# Editing a nanobody against a cupin domain

The target was a cupin domain-containing protein from the Terrabacteria group, and the chain used may represent just one domain of it. The site was a patch of β-strands, rich in aromatic side chains, together with the loops beside them.

Target sequence: MMFKKIIIPKEELQFRQDGFDNKYLINEGSRAIGLFAISKNQEIPAQISAQDVCFFIIEGNIEVMLDDKNFNMKEGELLLIPKQTAYTVKMIEDTKFLTVRM

Starting nanobody (VHH): EVQLVESGGGLVQTGGSLRLSCTASGSITKFSTMGWYRQVPGTQYELVAGIDFFGVTKYEDSVKGRFTISRDNAKNTLYLQMNSLKPEDTGMYYCAGKLGNRAGNSWGQGTQVTVSS

Here is the predicted structure of the unmutated complex.
Amino acid sequence: MMFKKIIIPKEELQFRQDGFDNKYLINEGSRAIGLFAISKNQEIPAQISAQDVCFFIIEGNIEVMLDDKNFNMKEGELLLIPKQTAYTVKMIEDTKFLTVRM
Amino acid sequence: EVQLVESGGGLVQTGGSLRLSCTASGSITKFSTMGWYRQVPGTQYELVAGIDFFGVTKYEDSVKGRFTISRDNAKNTLYLQMNSLKPEDTGMYYCAGKLGNRAGNSWGQGTQVTVSS
């Protein structure tokens, strides 16, 4: 728990050669805020979430596919994905991002 | 094909702790979800705890606050830390994972957990 402290998200994470790095700032039942650093070589399997999900790009570039639409996301961009929606994520570059689940 | 092998089961007294491990023959980051299931004889399998690719966890109500699911991607290992064990937790525990969009889970062979009074 990192309450009452200024957090610089891109400084909380390092890219890894074997796997990825992540840190949950909040992870309480049905609500979570997570930070991720994922390299372009990491494949992410298809996902479907019981919660609404926000992706916010801290640095890098990903492609998100949902409802047969592709969203190319870069630094500073945010995408909201409704609960119970299947989506895929492709790493275009080594990327750091934040997720919110609510 | 990824093989899953559980370990860490055994006999423990009420109030005790056990840590289960599930080692995969390949990268566990290929699973969209992984989880621990248990079976009391004569019943269906029930999900005890699950974790998805992003690390979002889910617990059966009866184990919340006592059990913790975790994983170590570098070691291709899934864990279940079981604290404050009760006789009701007795059962065969299975590690399972769903690969991408495939139907069905890959299953381990199970490890027995027995909690004595």
């Amino acid at each position: 728990m990192m309450f009452k402290k200024i957090i610089i998200p891109k400084e909380e994470l390092q890219f890894r050669q074997d796997g990825f790095d992540n840190k949950y700032l909040i992870n309480e039942g049905s609500r979570a805020i997570g930070l991720f650093a994922i390299s372009k070589n990491q494949e992410i399997p298809a996902q479907i979430s019981a919660q609404d999900v926000c992706f916010f790009i801290i640095e890098g570039n990903i492609e998100v596919m949902l409802d047969d639409k592709n969203f190319n996301m870069k630094e500073g961009e945010l995408l909201l994905i409704p609960k119970q929606t299947a989506y895929t994520v492709k790493m275009i570059e080594d990327t750091k991002f934040l997720t919110v689940r609510m | 094909e990824v093989q899953l092998v559980e370990s860490g089961g055994g006999l423990v007294q009420t109030g005790g702790s056990l840590r289960l491990s599930c080692t995969a023959s390949g990268s566990i980051t290929k699973f969209s979800t992984m989880g621990w299931y248990r079976q009391v004889p004569g019943t269906q399998y029930e999900l005890v705890a699950g974790i998805d690719f992003f690390g979002v966890t889910k617990y059966e109500d009866s184990v919340k606050g006592r059990f913790t699911i975790s994983r170590d991607n570098a070691k291709n290992t899934l864990y279940l830390q079981m604290n404050s064990l009760k006789p009701e937790d007795t059962g065969m525990y299975y590690c399972a994972g769903k690969l991408g969009n495939r139907a069905g889970n890959s299953w381990g062979q199970g490890t027995q957990v027995t909690v004595s009074s």

Every structure and every effect on binding described here was computed, and none was measured. Residues are numbered sequentially along each chain, without an antibody numbering scheme.

In the starting model, CDR2 supplied most of the interface. Binder Phe53 lay against target Phe20, Ile38, Ile44 and Pro45. Its neighbour Phe54 sat among target Phe36, Gln47, Phe55 and Phe97 and hydrogen-bonded through its backbone to target Tyr24, while binder Val56 rested on target Arg101. From CDR1, Thr29 hydrogen-bonded to target Gln42 and Ser32 leaned on target Pro45.

A script chose the edits. Each mutant was built from, and compared with, the best design so far, which I call the template.

## Mutant 1: F31W

F31W scored below the starting design and was not kept. Phe31, in CDR1, had only grazed target Pro45, yet with tryptophan there the complex could not be modelled with confidence. The larger indole may have disturbed the loop, but so marginal a contact does not itself explain the loss.

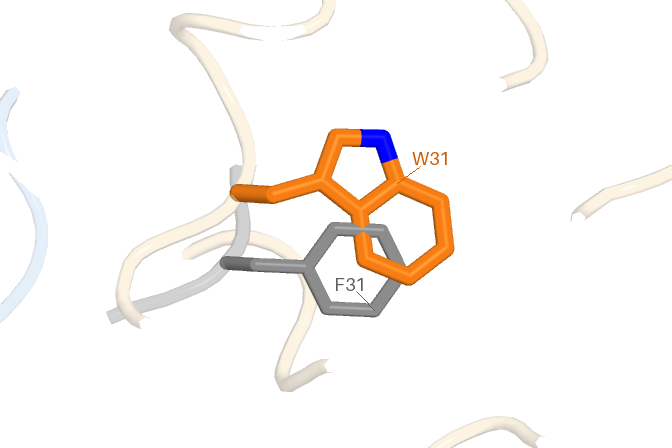
F31W is shown with the old side chain gray and the new one orange; target residues, blue in close-ups, are too distant to be drawn here. Here and below, any dashes link polar atoms that lie close in one sampled model; the discussion ignores those that don't recur across predictions.

## Mutant 2: T29L/G55T

With T29L/G55T, predicted affinity increased, and this mutant became the template. In CDR1, Thr29 had hydrogen-bonded to target Gln42, whereas Leu29 lay against target Phe20. In CDR2, Gly55 had only brushed target Tyr24 and Asn27, whereas Thr55 hydrogen-bonded to target Asn22. Binder Phe54 meanwhile lost its packing against target Phe55.

Both exchanges made chemical sense: an aliphatic side chain covered an aromatic ring, and a small hydroxyl-bearing residue met an amide. Since they arrived together, neither could take the credit alone.

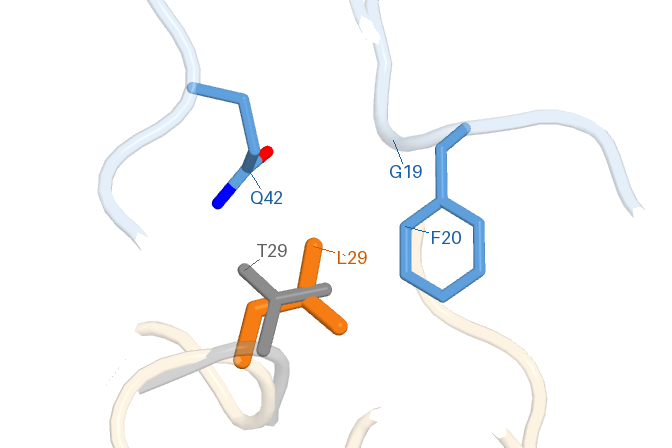
T29L is shown with target Gly19, Phe20 and Gln42.

## Mutant 3: N101G

N101G scored about level with the template, which stayed as it was. This CDR3 position skimmed target Ala46 as either asparagine or glycine, so the amide side chain was probably contributing little.

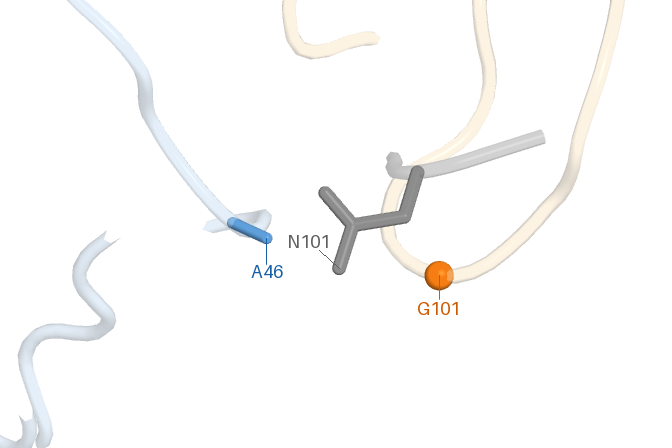
N101G is shown beside target Ala46.

## Mutant 4: S32M/D52S/T57L

S32M/D52S/T57L brought a large predicted loss and was discarded. Binder Ser32 had sat against target Pro45. The CDR2 residues had been more peripheral, with Asp52 just reaching target Arg101 and Thr57 just reaching target Asn27 and Gly29. The mutant had no reliable placement on the target. A long methionine may have crowded the target loop at Pro45, although the other edits could also have altered the shape of CDR2.

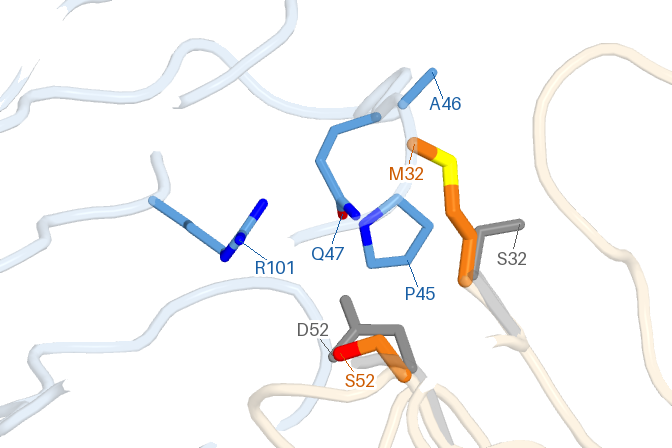
S32M and D52S are overlaid on the template's pose, with target Pro45, Ala46, Gln47 and Arg101.

## Mutant 5: S32Y/D52Q

S32Y/D52Q was far inferior to the template by the score. It changed binder Ser32, next to target Pro45, and binder Asp52, near target Arg101, and left no trustworthy model of the complex. Tyrosine, like methionine, needs much more room than serine, which suggested a tight space at position 32. Both mutants also removed Asp52, however, so the cause remained open.

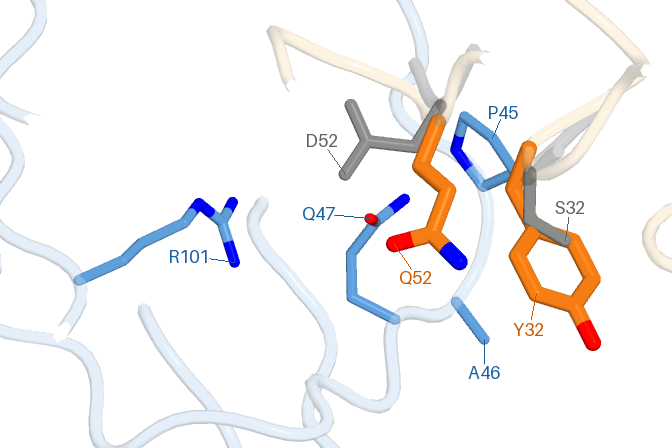
S32Y and D52Q are superimposed on the template's pose near target Pro45, Ala46, Gln47 and Arg101.

## Mutant 6: F53L/N101S

Predicted affinity decreased sharply with F53L/N101S. In the template, binder Phe53 nestled against target Phe20, Ile44 and Pro45, while binder Asn101 hardly met target Ala46. The mutant's binding geometry was uncertain. Because position 101 had already tolerated glycine, F53L was the likelier cause. Leucine is hydrophobic too, but it lacks the reach and flat face of the ring.

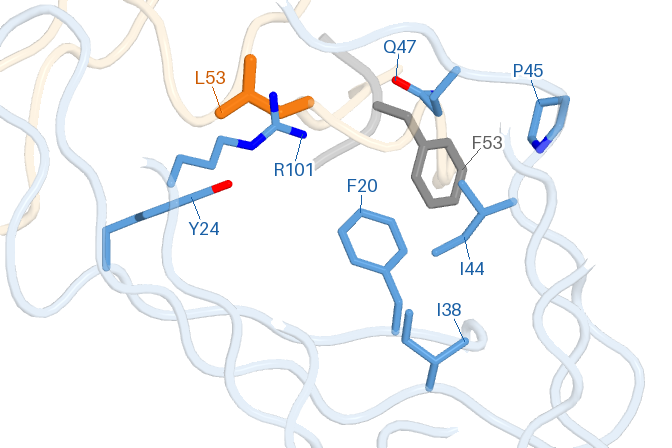
F53L is shown among target residues including Phe20, Ile38, Ile44 and Pro45.

## Mutant 7: F53R

F53R scored far below the template. The packing of binder Phe53 gave way to a complex that could not be confidently placed, and this time a single edit was responsible. Arginine has ample length, but its charged tip would presumably be costly to bury against target Phe20, Ile44 and Pro45. Taken with the leucine result, this pointed to a need for both the shape and the nonpolar character of phenylalanine.

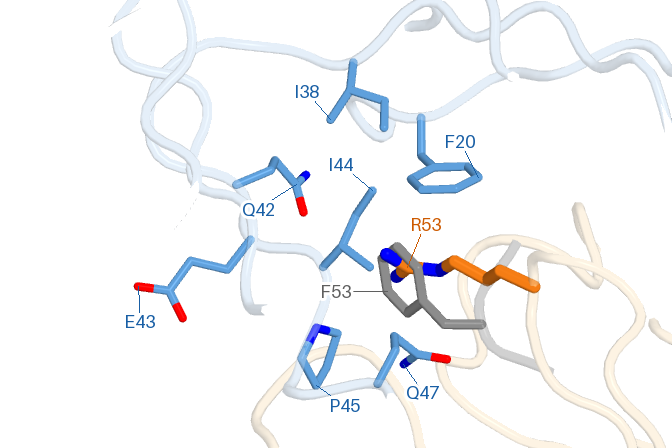
F53R is shown with nearby target residues including Phe20, Glu43, Ile44 and Pro45.

## Mutant 8: L29I/F31V/F54W

The predicted effect of L29I/F31V/F54W was strongly negative. Binder Leu29 had covered target Phe20, binder Phe31 had grazed target Pro45, and binder Phe54 had fitted among target Phe36, Gln47 and Phe97. No dependable pose emerged afterwards. Tryptophan may have been too large for that pocket, though the β-branched residues introduced into CDR1 could have contributed.

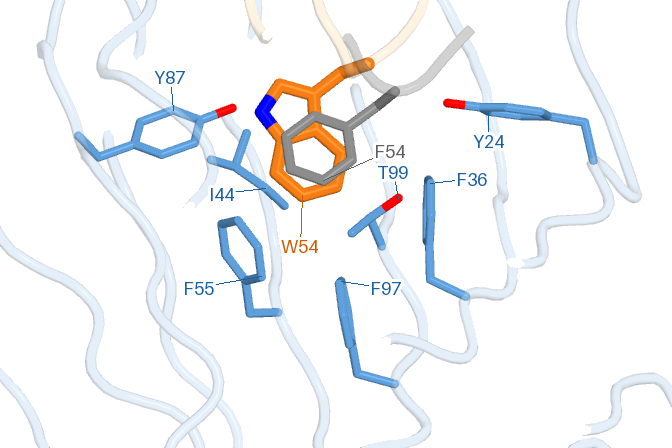
F54W is shown among target residues including Tyr24, Phe36, Phe55 and Phe97.

## Mutant 9: F54V

F54V alone produced a large predicted loss. Valine could in principle have kept the backbone hydrogen bond to target Tyr24, but it was probably too short to replace the ring against target Phe36, Gln47 and Phe97. The nanobody no longer settled convincingly on the site, which marked the Phe54 side chain as a likely anchor.

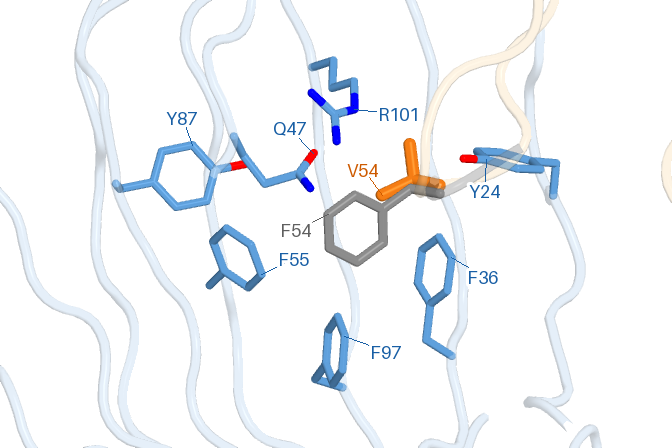
F54V is laid onto the template's pose, with target residues including Tyr24, Phe36, Gln47 and Phe97.

## Mutant 10: G100N

G100N left predicted affinity essentially unchanged and was not carried forward. Gly100, in CDR3, had lightly touched target Pro45 and Ala46. Asn100 packed against both and hydrogen-bonded to the Ala46 backbone, and binder Leu29 gained contact with target Gln42. The contacts alone would have suggested a gain; perhaps the cost of desolvating the amide or replacing a flexible glycine offset them.

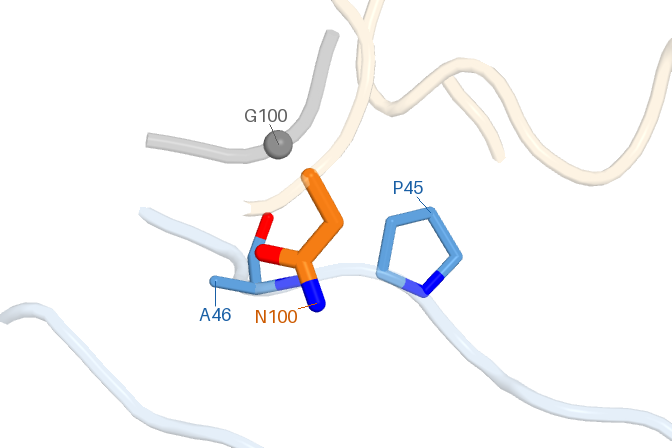
G100N is shown beside target Pro45 and Ala46.

## Mutant 11: K30Y/V56I/L99R

K30Y/V56I/L99R was superior by the score and became the template. In CDR3, Leu99 had made no consistent contact, whereas Arg99 formed a salt bridge with target Glu43 and lay along target Pro45. In CDR2, Ile56 kept valine's contact with target Arg101 and, being a carbon larger, also reached target Tyr24. CDR1 position 30 only brushed target Pro45 before and after.

Elsewhere, binder Leu29 gained packing against target Gln42, binder Ser32 hydrogen-bonded to the backbone of target Ala46, and the backbone of framework Ala74 bonded to target Asp18. The charge pair and the added nonpolar contact were plausible sources of the gain, but no mutant separated them.

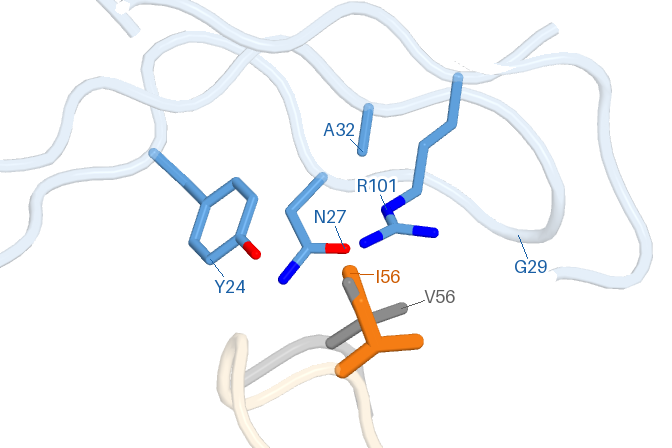
V56I is shown with target Tyr24, Asn27, Gly29, Ala32 and Arg101.

## Mutant 12: L29D/S32G

L29D/S32G scored far below the new template. Binder Leu29 had rested on target Phe20 and Gln42, and binder Ser32 had bonded to the backbone of target Ala46. The mutant's model was too uncertain to read contacts from. Aspartate would have put a charge beside an aromatic ring, and glycine removed the serine hydroxyl, so either edit could have been harmful.

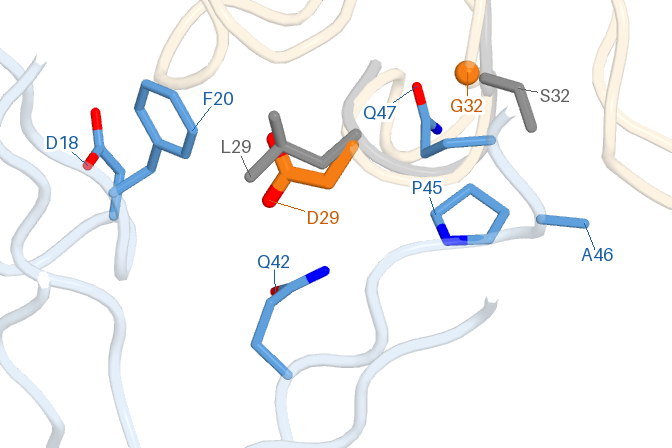
L29D and S32G are overlaid on the template's pose, with target residues including Phe20, Gln42, Pro45 and Ala46.

## Mutant 13: G104P

G104P gave a predicted gain and was adopted into the template. Neither glycine nor proline at this CDR3 position made a lasting contact with the target, but binder Ser32 acquired a backbone hydrogen bond to target Gln47. The effect therefore appeared indirect. Proline restricts the backbone and may have steadied CDR3, and with it the neighbouring CDR1, in a suitable conformation.

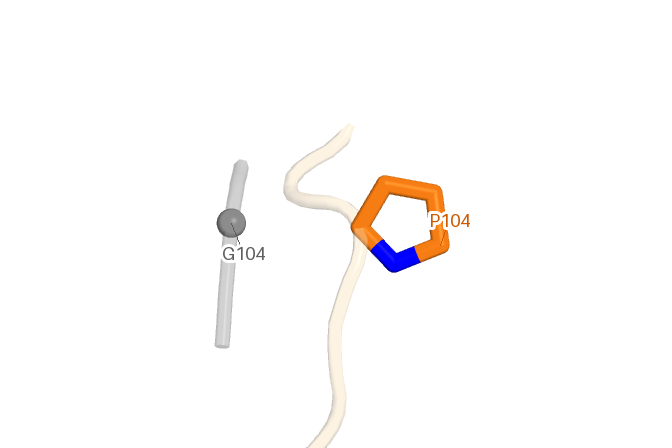
G104P is shown with the earlier binder laid onto the mutant's pose and no target residue near enough to draw.

## Mutant 14: L29F/F54D

With L29F/F54D, predicted affinity decreased steeply. In the current template, binder Phe54 was surrounded by target Phe36, Ile44, Gln47, Phe55, Tyr87 and Phe97, with its backbone bonded to target Asn22 and Tyr24. The mutant could not be positioned reliably. A short carboxylate seemed a poor match for that largely aromatic pocket, though replacing binder Leu29 with a ring against target Phe20 and Gln42 may have added to the loss.

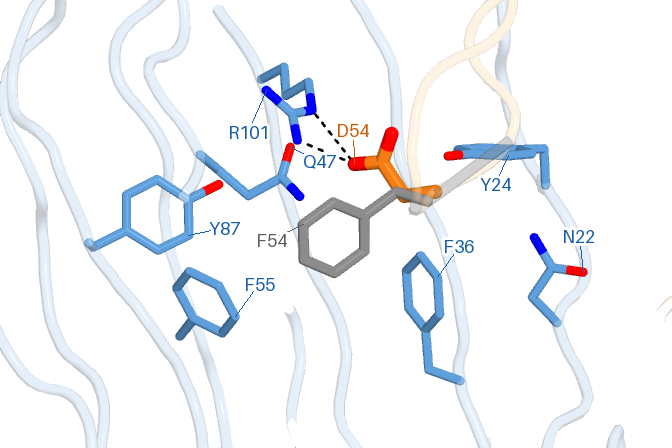
F54D is shown with target residues including Asn22, Tyr24, Phe36 and Tyr87.

## Mutant 15: S32F/I56Y

S32F/I56Y was much inferior by the score. Binder Ser32 had fitted closely along target Pro45, Ala46 and Gln47, and binder Ile56 had leaned on target Tyr24. With aromatic rings at both positions, no credible arrangement of the complex was found. Phenylalanine at 32 added bulk and removed the hydroxyl, consistent with the crowding suspected earlier, but the tyrosine's share was unknown.

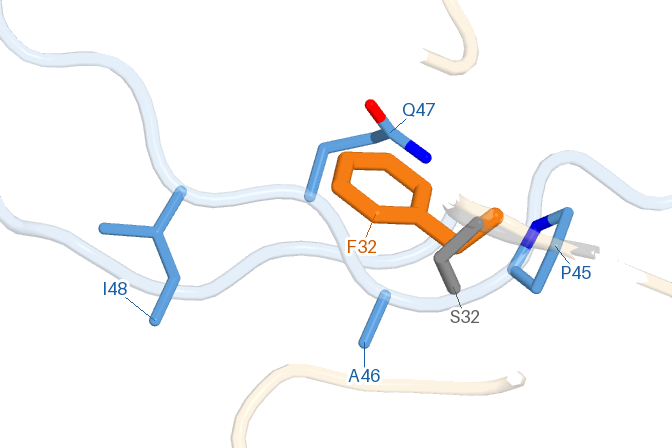
S32F is superimposed on the template's pose beside target Pro45, Ala46, Gln47 and Ile48.

## Mutant 16: F31V/G100K

F31V/G100K had a strongly negative predicted effect. Binder Phe31 and Gly100 had made only glancing contact with target Pro45 and Ala46 respectively, so lost contacts did not account for the mutant's ill-defined pose. Every mutant that replaced Phe31 had scored below its template, which hinted at a role in supporting CDR1. Lysine at 100 might also have fitted less easily than asparagine had.

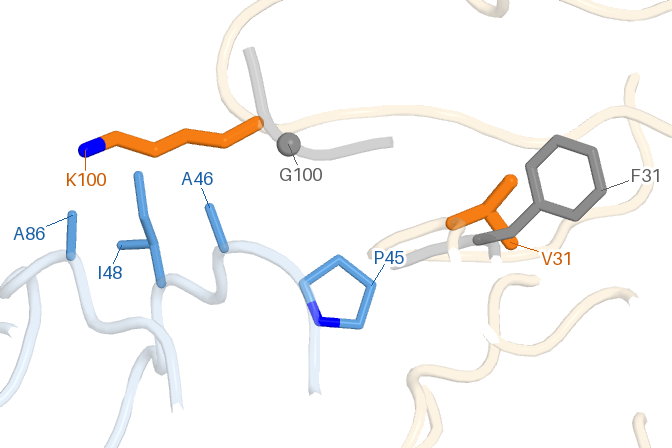
G100K and F31V are shown with target Pro45, Ala46, Ile48 and Ala86.

## Mutant 17: L29P/F54Y

L29P/F54Y resulted in a large predicted loss. The edits replaced the leucine that lay on target Phe20 and Gln42 and added a hydroxyl to the ring in the aromatic pocket, and the resulting pose was unreliable. That hydroxyl may have lacked room or a polar partner. Proline could equally have distorted CDR1, so tyrosine could not be blamed alone.

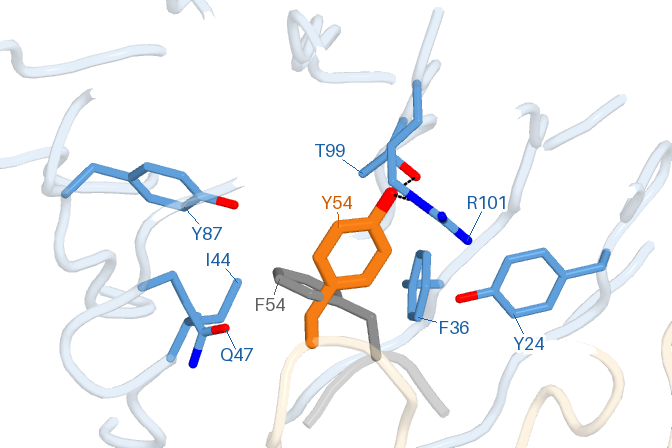
F54Y is shown among target residues including Tyr24, Phe36, Gln47 and Tyr87.

## Mutant 18: Y30F/S32T/T55E

Y30F/S32T/T55E scored far below the template. Binder Thr32 still touched target Pro45 but lacked serine's hydrogen bonds to target Ala46 and Gln47. Binder Thr55 had packed against target Phe20 and bonded to target Asn22, whereas Glu55 scarcely reached either. Binder position 30 stayed at the fringe of target Pro45. In addition, binder Leu29 lost contact with target Gln42, as did binder Phe54 with target Tyr87.

The missing hydrogen bonds offered the simplest reading: an extra methyl at 32 and a long, charged side chain at 55 may each have spoiled a close polar fit.

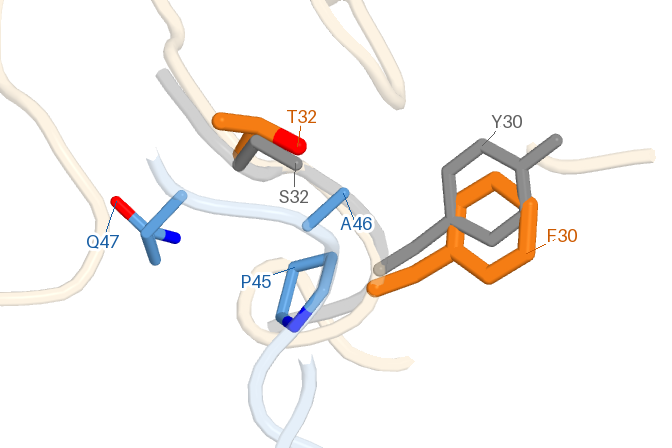
S32T and Y30F are shown with target Pro45, Ala46 and Gln47.

## The final design and what this target wants

The best design was mutant 13, which carried T29L/K30Y/G55T/V56I/L99R/G104P. It scored far above the starting nanobody, and its interface was modelled with confidence.

Final sequence: EVQLVESGGGLVQTGGSLRLSCTASGSILYFSTMGWYRQVPGTQYELVAGIDFFTITKYEDSVKGRFTISRDNAKNTLYLQMNSLKPEDTGMYYCAGKRGNRAPNSWGQGTQVTVSS

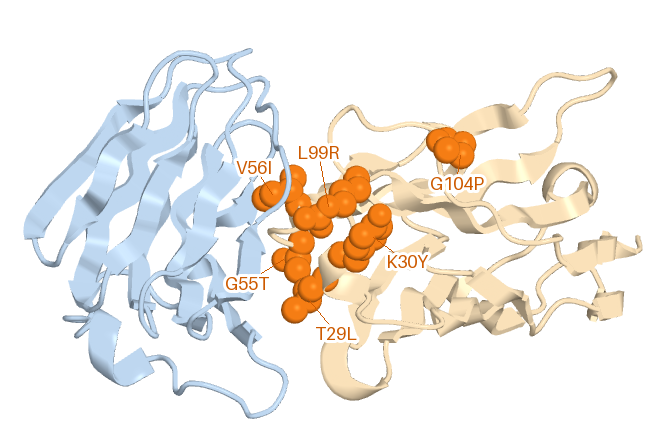
The whole final complex is shown with the target pale blue, the binder pale orange and the side chains that differ from the start as orange spheres.

The predictions favored phenylalanine at binder positions 53 and 54, the first against target Phe20, Ile44 and Pro45, the second in the pocket lined by target Phe36, Phe55, Tyr87 and Phe97. Beside this core they favored small hydroxyl residues: Ser32 along target Pro45 to Gln47, and Thr55 at target Asn22 and Phe20.

At the rim, the preferred design placed aliphatic Leu29 on target Phe20 and Gln42, Ile56 on target Tyr24, and a positive Arg99 opposite target Glu43, although these all arrived in combined edits. Framework Ala74 added contact with target Asp18. Away from the interface, binder Pro104 gave a predicted gain by itself, possibly by stiffening CDR3.

The predictions argued most directly against arginine at binder position 53 and valine at 54, and no mutant that replaced either ring held up. With less certainty, because the edits were combined, they also argued against changing Ser32 or Phe31 and against acidic residues at 29 or 55. Extra contacts from position 100 brought no predicted benefit.